Changes to a nanobody against a Bacillota transcriptional protein

The target was a protein from Bacillota annotated as "Transcriptional", or possibly one domain of it.

Target sequence: MDKILSLLRNNARLSHRELGVMLGISEAEAALRIKKLEDEGIIKGYLTICNESKIDQAPVHAMIELKVVPMKEFGFQDIANRVVALEAVDSVYLMAGDYDLAVFVKGKTMQEVATFVAKRLATLDSVISTNTHFILNKYKENGIMLEDGSTQDIRSTLKSE

Starting nanobody sequence: EVQLVESGGGLVQPGGSLRLSCAASGFIFRNHTLSWVRQAPGKGLEWIGRIDLGSFTEYNPSLQSLVTISRDNSKNTLYLQMNSLRAEDTATYYCARNSPFDEFEFLYWGQGTTVTVSS

In silico complex, binder last:
Amino acid sequence: MDKILSLLRNNARLSHRELGVMLGISEAEAALRIKKLEDEGIIKGYLTICNESKIDQAPVHAMIELKVVPMKEFGFQDIANRVVALEAVDSVYLMAGDYDLAVFVKGKTMQEVATFVAKRLATLDSVISTNTHFILNKYKENGIMLEDGSTQDIRSTLKSE
Amino acid sequence: EVQLVESGGGLVQPGGSLRLSCAASGFIFRNHTLSWVRQAPGKGLEWIGRIDLGSFTEYNPSLQSLVTISRDNSKNTLYLQMNSLRAEDTATYYCARNSPFDEFEFLYWGQGTTVTVSS
């Protein structure tokens, strides 16, 4: 793996100057290398990972199992392309096992997510079935721990009247 | 602030063609589904079609042979191409940003651009 990619995957907020020091190259050369990776489509984007339990009106998250009709000549690519084009969809994974696509969606309410599944996912031509799993809590995401490590202290505090 | 501004309306002869534009700002354009909706004088709203991410489109079946929706994500602009225009296509045309979840719920609207089809 390119060293600059490894550094950015650990901390995407590293400046070009900081990257230059770490890699033994100029700030300008670090900037050019990042731009090249972006232009080539190797770097597709940057995300902020948030502890949503500390945010007002946190979204509802769901994982939807899709079972689809496999196309002999095209496999799952055509249905995956259509699903990724839906605005409500955060992530789509091709799965090994007893369902074909894992589709991640977020909305303001469970009703919004249910409406999306019924009206936009279940109605797609090659979709046989859907199975919706609402995510109740996220503990770790992309290597980032989202909760404090001292859960025992919280239980003793909750006993206060 | 989300803003949608339509342009390109005007007078056109029957049988003619017209391309409308919608300039978008205040949101990440490429991440959203957008629709065209029209309202003829004295009539209700009529959904024309929508364009999802990756330029997938769906049209009102009664209009699909007459219209093409496209987007240019580099210019934050939505387009409506209309061909073989008829007098009944006289309307105010709106671009709208869809709800991600419901097909016919629209969260933001432009002010509209007026198209008049007459000799």

All the structures and binding effects described here were predicted by computation, and none was measured.

The first candidate made the change H32K in the nanobody's CDR1, with residues numbered sequentially along each chain. The histidine had rested against the target's E87 and formed a hydrogen bond with it. The candidate came out ahead in the prediction and became the parent, the design on which further changes were made. The lysine stayed against E87 without that hydrogen bond, and the binder's D102 gained a contact with the target's T115. A positive side chain probably suited the acidic E87, although no salt bridge appeared.

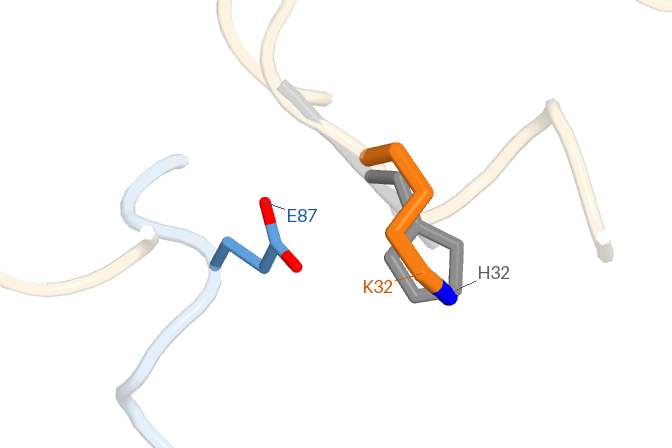
H32K beside the target's E87, with the old side chain in gray, the new one in orange and the target residue in blue. These views use one predicted model apiece and draw its polar contacts as dashes; the text follows the consensus of the predictions, so the two can differ.

Next came L53K, in CDR2. The leucine had lain against the target's A85 and E87, and its backbone had been hydrogen bonded to the backbone of A85. This candidate ranked far worse than the parent. The lysine still touched A85, but the backbone bond and the E87 contact were gone. Being near E87 was therefore not enough to make a lysine useful. The branched, nonpolar leucine may have held the two backbones close enough to pair.

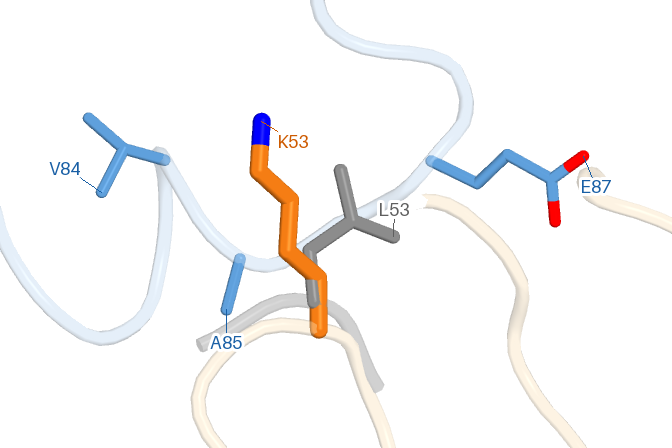
L53K with the target's V84, A85 and E87.

The change R50W replaced a CDR2 arginine that sat close to another positive charge, the target's R120. By the model, the result was less likely to bind. The tryptophan removed the pairing of like charges and leaned on R120, but the binder's D102 lost touch with the target's T115. Perhaps accommodating the bulky ring cost more than relieving the repulsion gained.

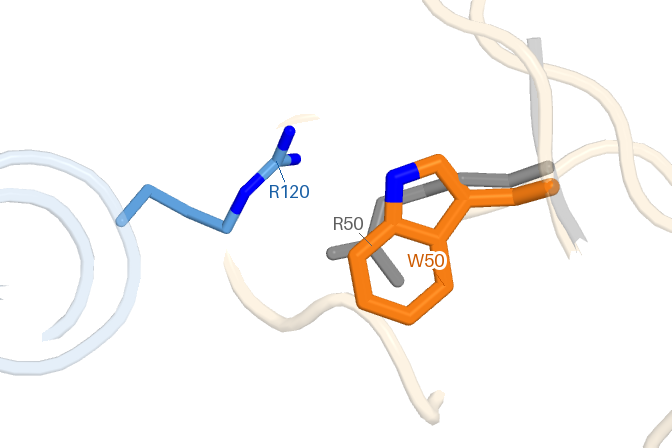
R50W with the target's R120.

In CDR3, P100R replaced a proline that had nestled against the target's E87 and A88. It fell far behind in the prediction. The arginine kept those contacts, formed a salt bridge with the target's D90 and reached the target's K106, a like charge. Meanwhile the binder's F101 lost the target's F116, and the binder's D102 lost both T115 and its salt bridge to K119. The new salt bridge apparently could not make up for unsettling the neighboring loop residues.

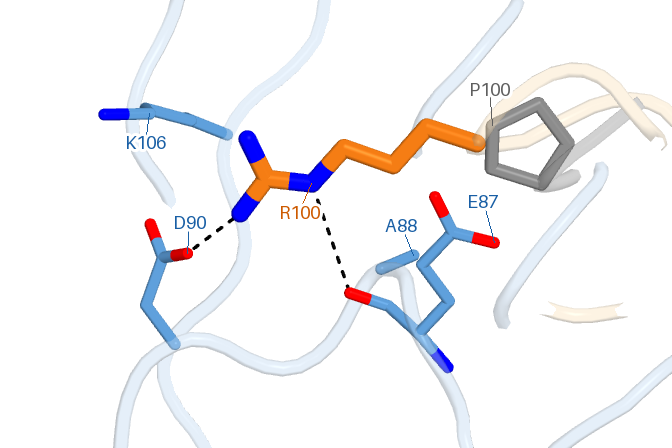
P100R among the target's E87, A88, D90 and K106.

The following candidate combined L34M in CDR1 with F56Y in CDR2. The leucine had made no consistent contact with the target, while the phenylalanine had covered N81, R82 and A85 on a target helix. The pair ranked better, and both changes passed into the parent. The methionine likewise had no lasting contact, and the tyrosine covered the same helix residues. A hydroxyl might suit that partly polar surface, or methionine might fit better within the nanobody, but the contacts did not explain the gain and neither change was tried alone.

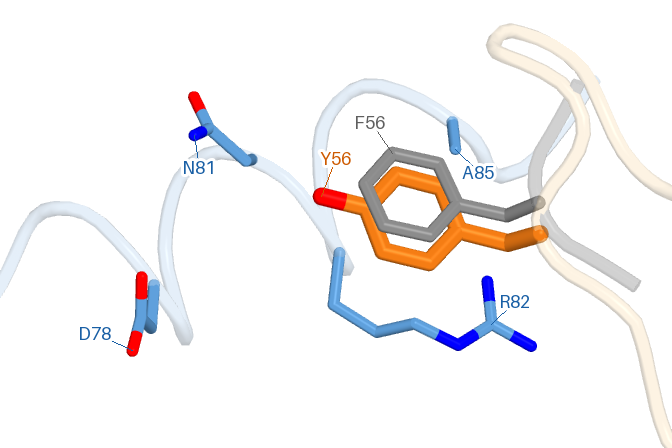
F56Y with the target's D78, N81, R82 and A85.

D102S shortened the CDR3 aspartate that had been touching the target's T115, and removed its charge. Against the new parent, it ranked worse. The serine found no stable partner, and the binder's D52 lost its contact with the target's A85. Aspartate's reach probably mattered, and so might its charge, given the salt bridge it had made with the target's K119 in the starting design.

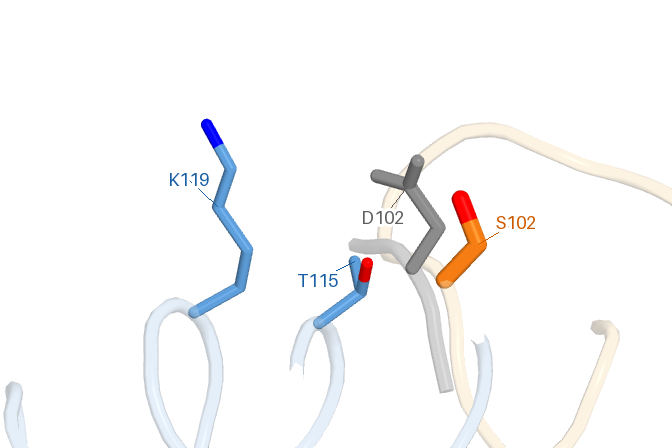
D102S with the target's T115 and K119.

P100V returned to the proline beside the target's E87 and A88, this time with a small nonpolar replacement. The model made this candidate far less likely to bind. Valine touched the same target residues, yet the binder's D102 again lost the target's T115. Since two very different side chains had kept the local contacts and still fared poorly, the likely explanation was that proline's ring held the CDR3 backbone in a useful shape.

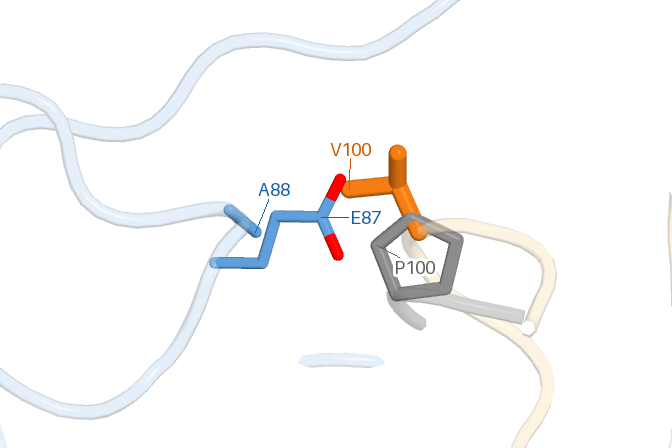
P100V with the target's E87 and A88.

N98R put a long, positive side chain in place of a CDR3 asparagine that had only grazed the target's E87. It ranked far worse than the parent. The prediction gave no reliable placement against the target, so there were no new contacts to interpret. The asparagine may have supported the loop in a space too tight for arginine, but that remained a guess.

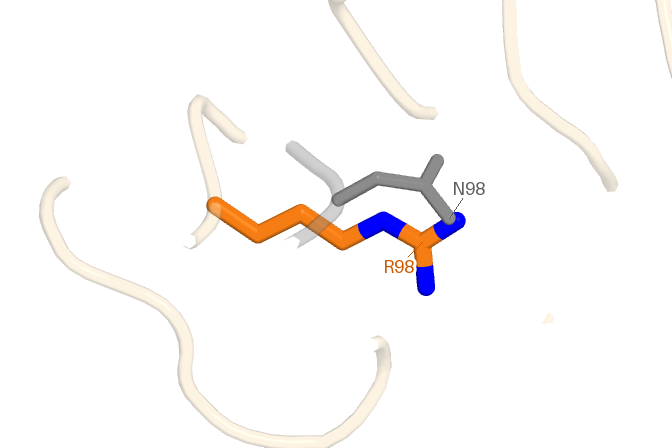
N98R, with no target residue near enough to be drawn.

N31H altered a CDR1 asparagine that had also just brushed the target's E87. The candidate came out about level in the prediction, and the parent was kept. Histidine remained at the fringe of E87, while the binder's neighboring K32 now formed a salt bridge with that glutamate. The added interaction brought no clear predicted benefit, perhaps because charge pairs exposed to water often contribute little.

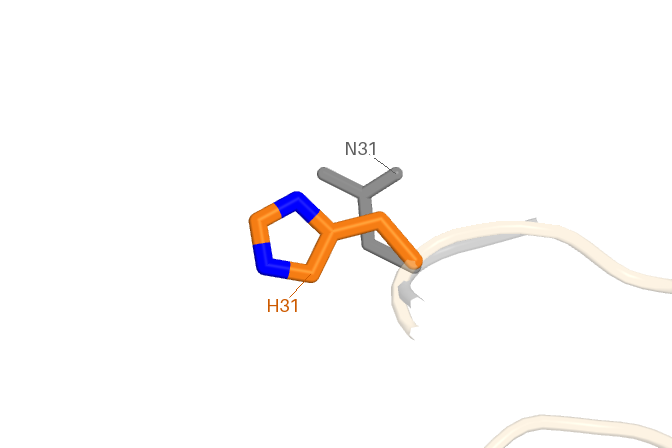
N31H, with no target residue close enough to appear.

E103P replaced a CDR3 glutamate that had made only glancing contact with the target's K119 and R120. By the model, this candidate was more likely to bind, and it became the parent. The proline settled against both residues, although the binder's D52 lost contact with the target's A85. Glutamate might have seemed the natural partner for a basic patch, but lysine and arginine also have long hydrocarbon stems. Proline probably fitted against those, and it may have stiffened the loop as well.

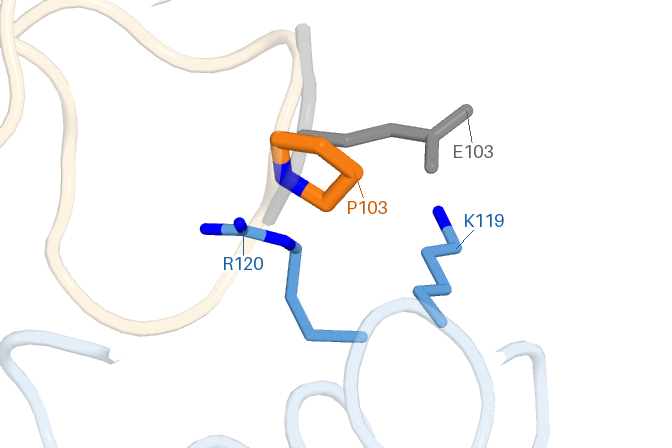
E103P with the target's K119 and R120.

F101W and P103L were then made together. The phenylalanine had sat among the target's A88, K106, G107, E112 and F116, and the proline against K119 and R120. This pair came out far behind in the prediction. Leucine kept the proline's partners, whereas tryptophan touched G107, K108 and E112 and gave up A88, K106 and F116. The binder's D102 lost T115, and its D52 regained A85. The larger ring may not have fitted, or the loop may have missed its proline, and the two effects could not be separated.

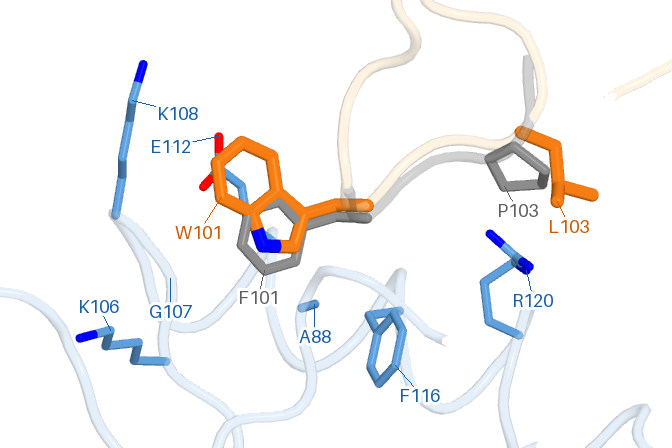
F101W and P103L with the target's A88, K106, G107, K108, E112, F116 and R120.

Another pair, K32H and P103E, restored two starting residues. In the parent, the lysine had lain against the target's E87 and the proline against K119 and R120. The candidate ranked far worse. Histidine recovered its hydrogen bond to E87 and the binder's D52 returned to A85, but glutamate again scarcely reached the basic patch. This agreed with the earlier single changes at these positions, and suggested that both lysine and proline still contributed.

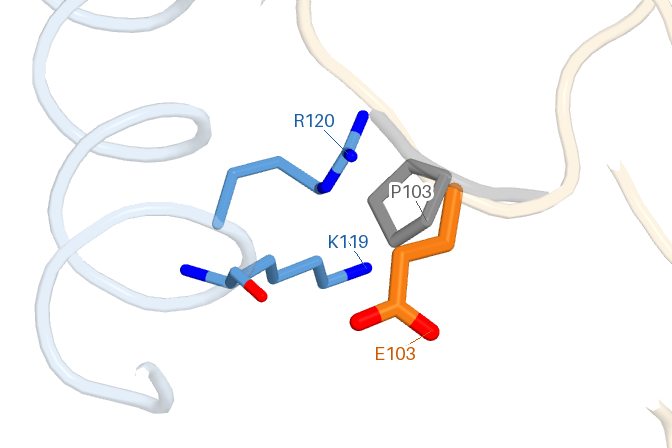
P103E with the target's K119 and R120.

S99D added a negative charge in CDR3, where the serine had had no regular contact with the target. The ranking was essentially unchanged, so the change was not carried forward. The aspartate lay near the target's E112, also negative, and the binder's D52 regained A85. Any repulsion was presumably weak or offset elsewhere.

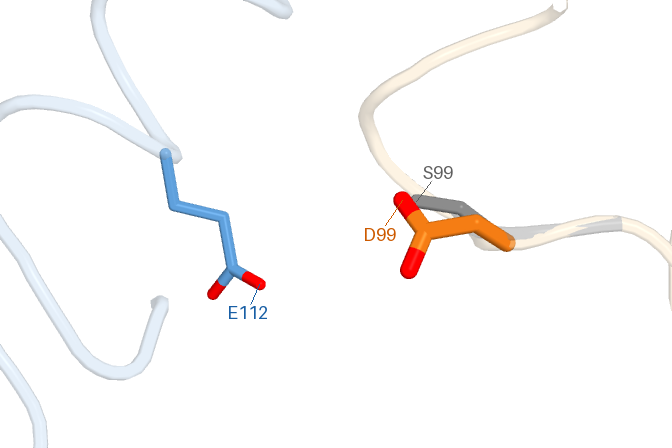
S99D with the target's E112.

N31D came together with Y56Q. The asparagine had been at the edge of the target's E87, and the tyrosine had spanned N81, R82 and A85. The combination was less likely to bind, by the model. The aspartate stayed marginal, and the glutamine held on to A85 alone. The binder's K32 lost its contact with E87, while its D52 regained A85. Losing the aromatic cover over the helix could have hurt, as could placing an acid near E87, and neither could be singled out.

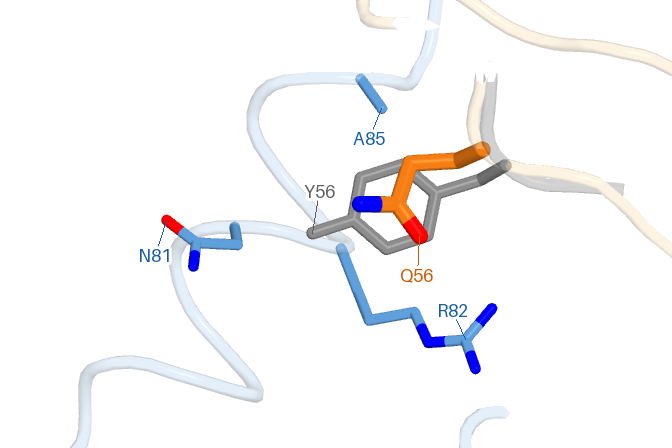
Y56Q with the target's N81, R82 and A85.

F101L put a smaller nonpolar side chain in place of the ring that had reached the target's A88, K106, G107, E112 and F116. It came out behind the parent in the prediction. Leucine retained A88, E112 and F116 but fell short of K106 and G107, and the binder's D52 again touched A85. Nonpolar character alone seemed insufficient, with the length and flat face of phenylalanine probably needed to bridge the target's helix and strand.

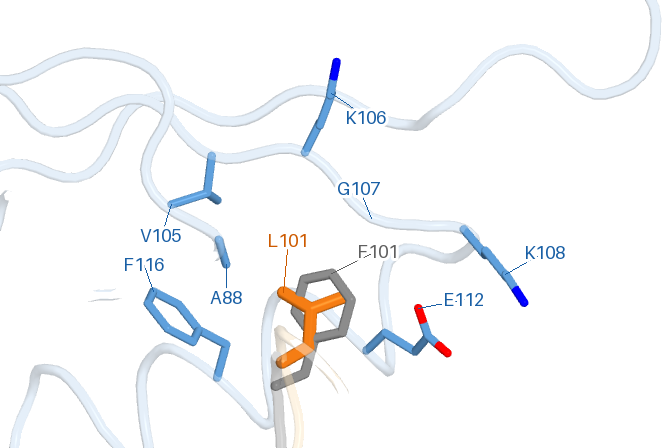
F101L with the target's A88, V105, K106, G107, K108, E112 and F116.

The best design overall was the parent that carried H32K, L34M, F56Y and E103P. It ranked far better than the starting nanobody, and its interface was predicted with confidence.

Final nanobody sequence: EVQLVESGGGLVQPGGSLRLSCAASGFIFRNKTMSWVRQAPGKGLEWIGRIDLGSYTEYNPSLQSLVTISRDNSKNTLYLQMNSLRAEDTATYYCARNSPFDPFEFLYWGQGTTVTVSS

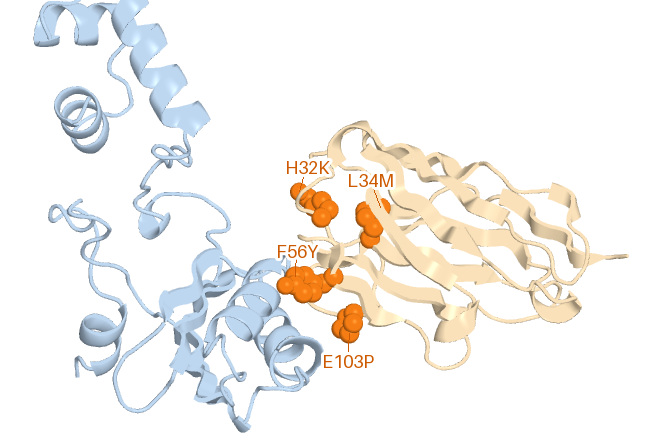
The whole final complex, with the target in pale blue, the binder in pale orange and the side chains that differ from the start as orange spheres.

Against this target, the predictions favored a CDR3 with F101 seated among the target's A88, K106, G107, E112 and F116. Around it they favored the binder's P100 against E87 and A88, D102 touching T115 and pairing with K119, and P103 lying on K119 and R120. In CDR1 they preferred lysine to histidine at position 32, beside the target's E87, which also accepted a hydrogen bond from the backbone of the binder's T33. In CDR2 they favored L53, with its backbone bond to the target's A85, and probably an aromatic ring at position 56 over N81, R82 and A85. The binder's D52 formed salt bridges with the target's R82 and R120, and its E58 with R82, though neither acid was varied.

The predictions argued against replacing the binder's P100, shrinking F101 or D102, putting tryptophan at position 50, or introducing long positive side chains at positions 53 and 98. On the whole, they favored closely fitting side chains and a proline-braced CDR3 over extra charge pairs.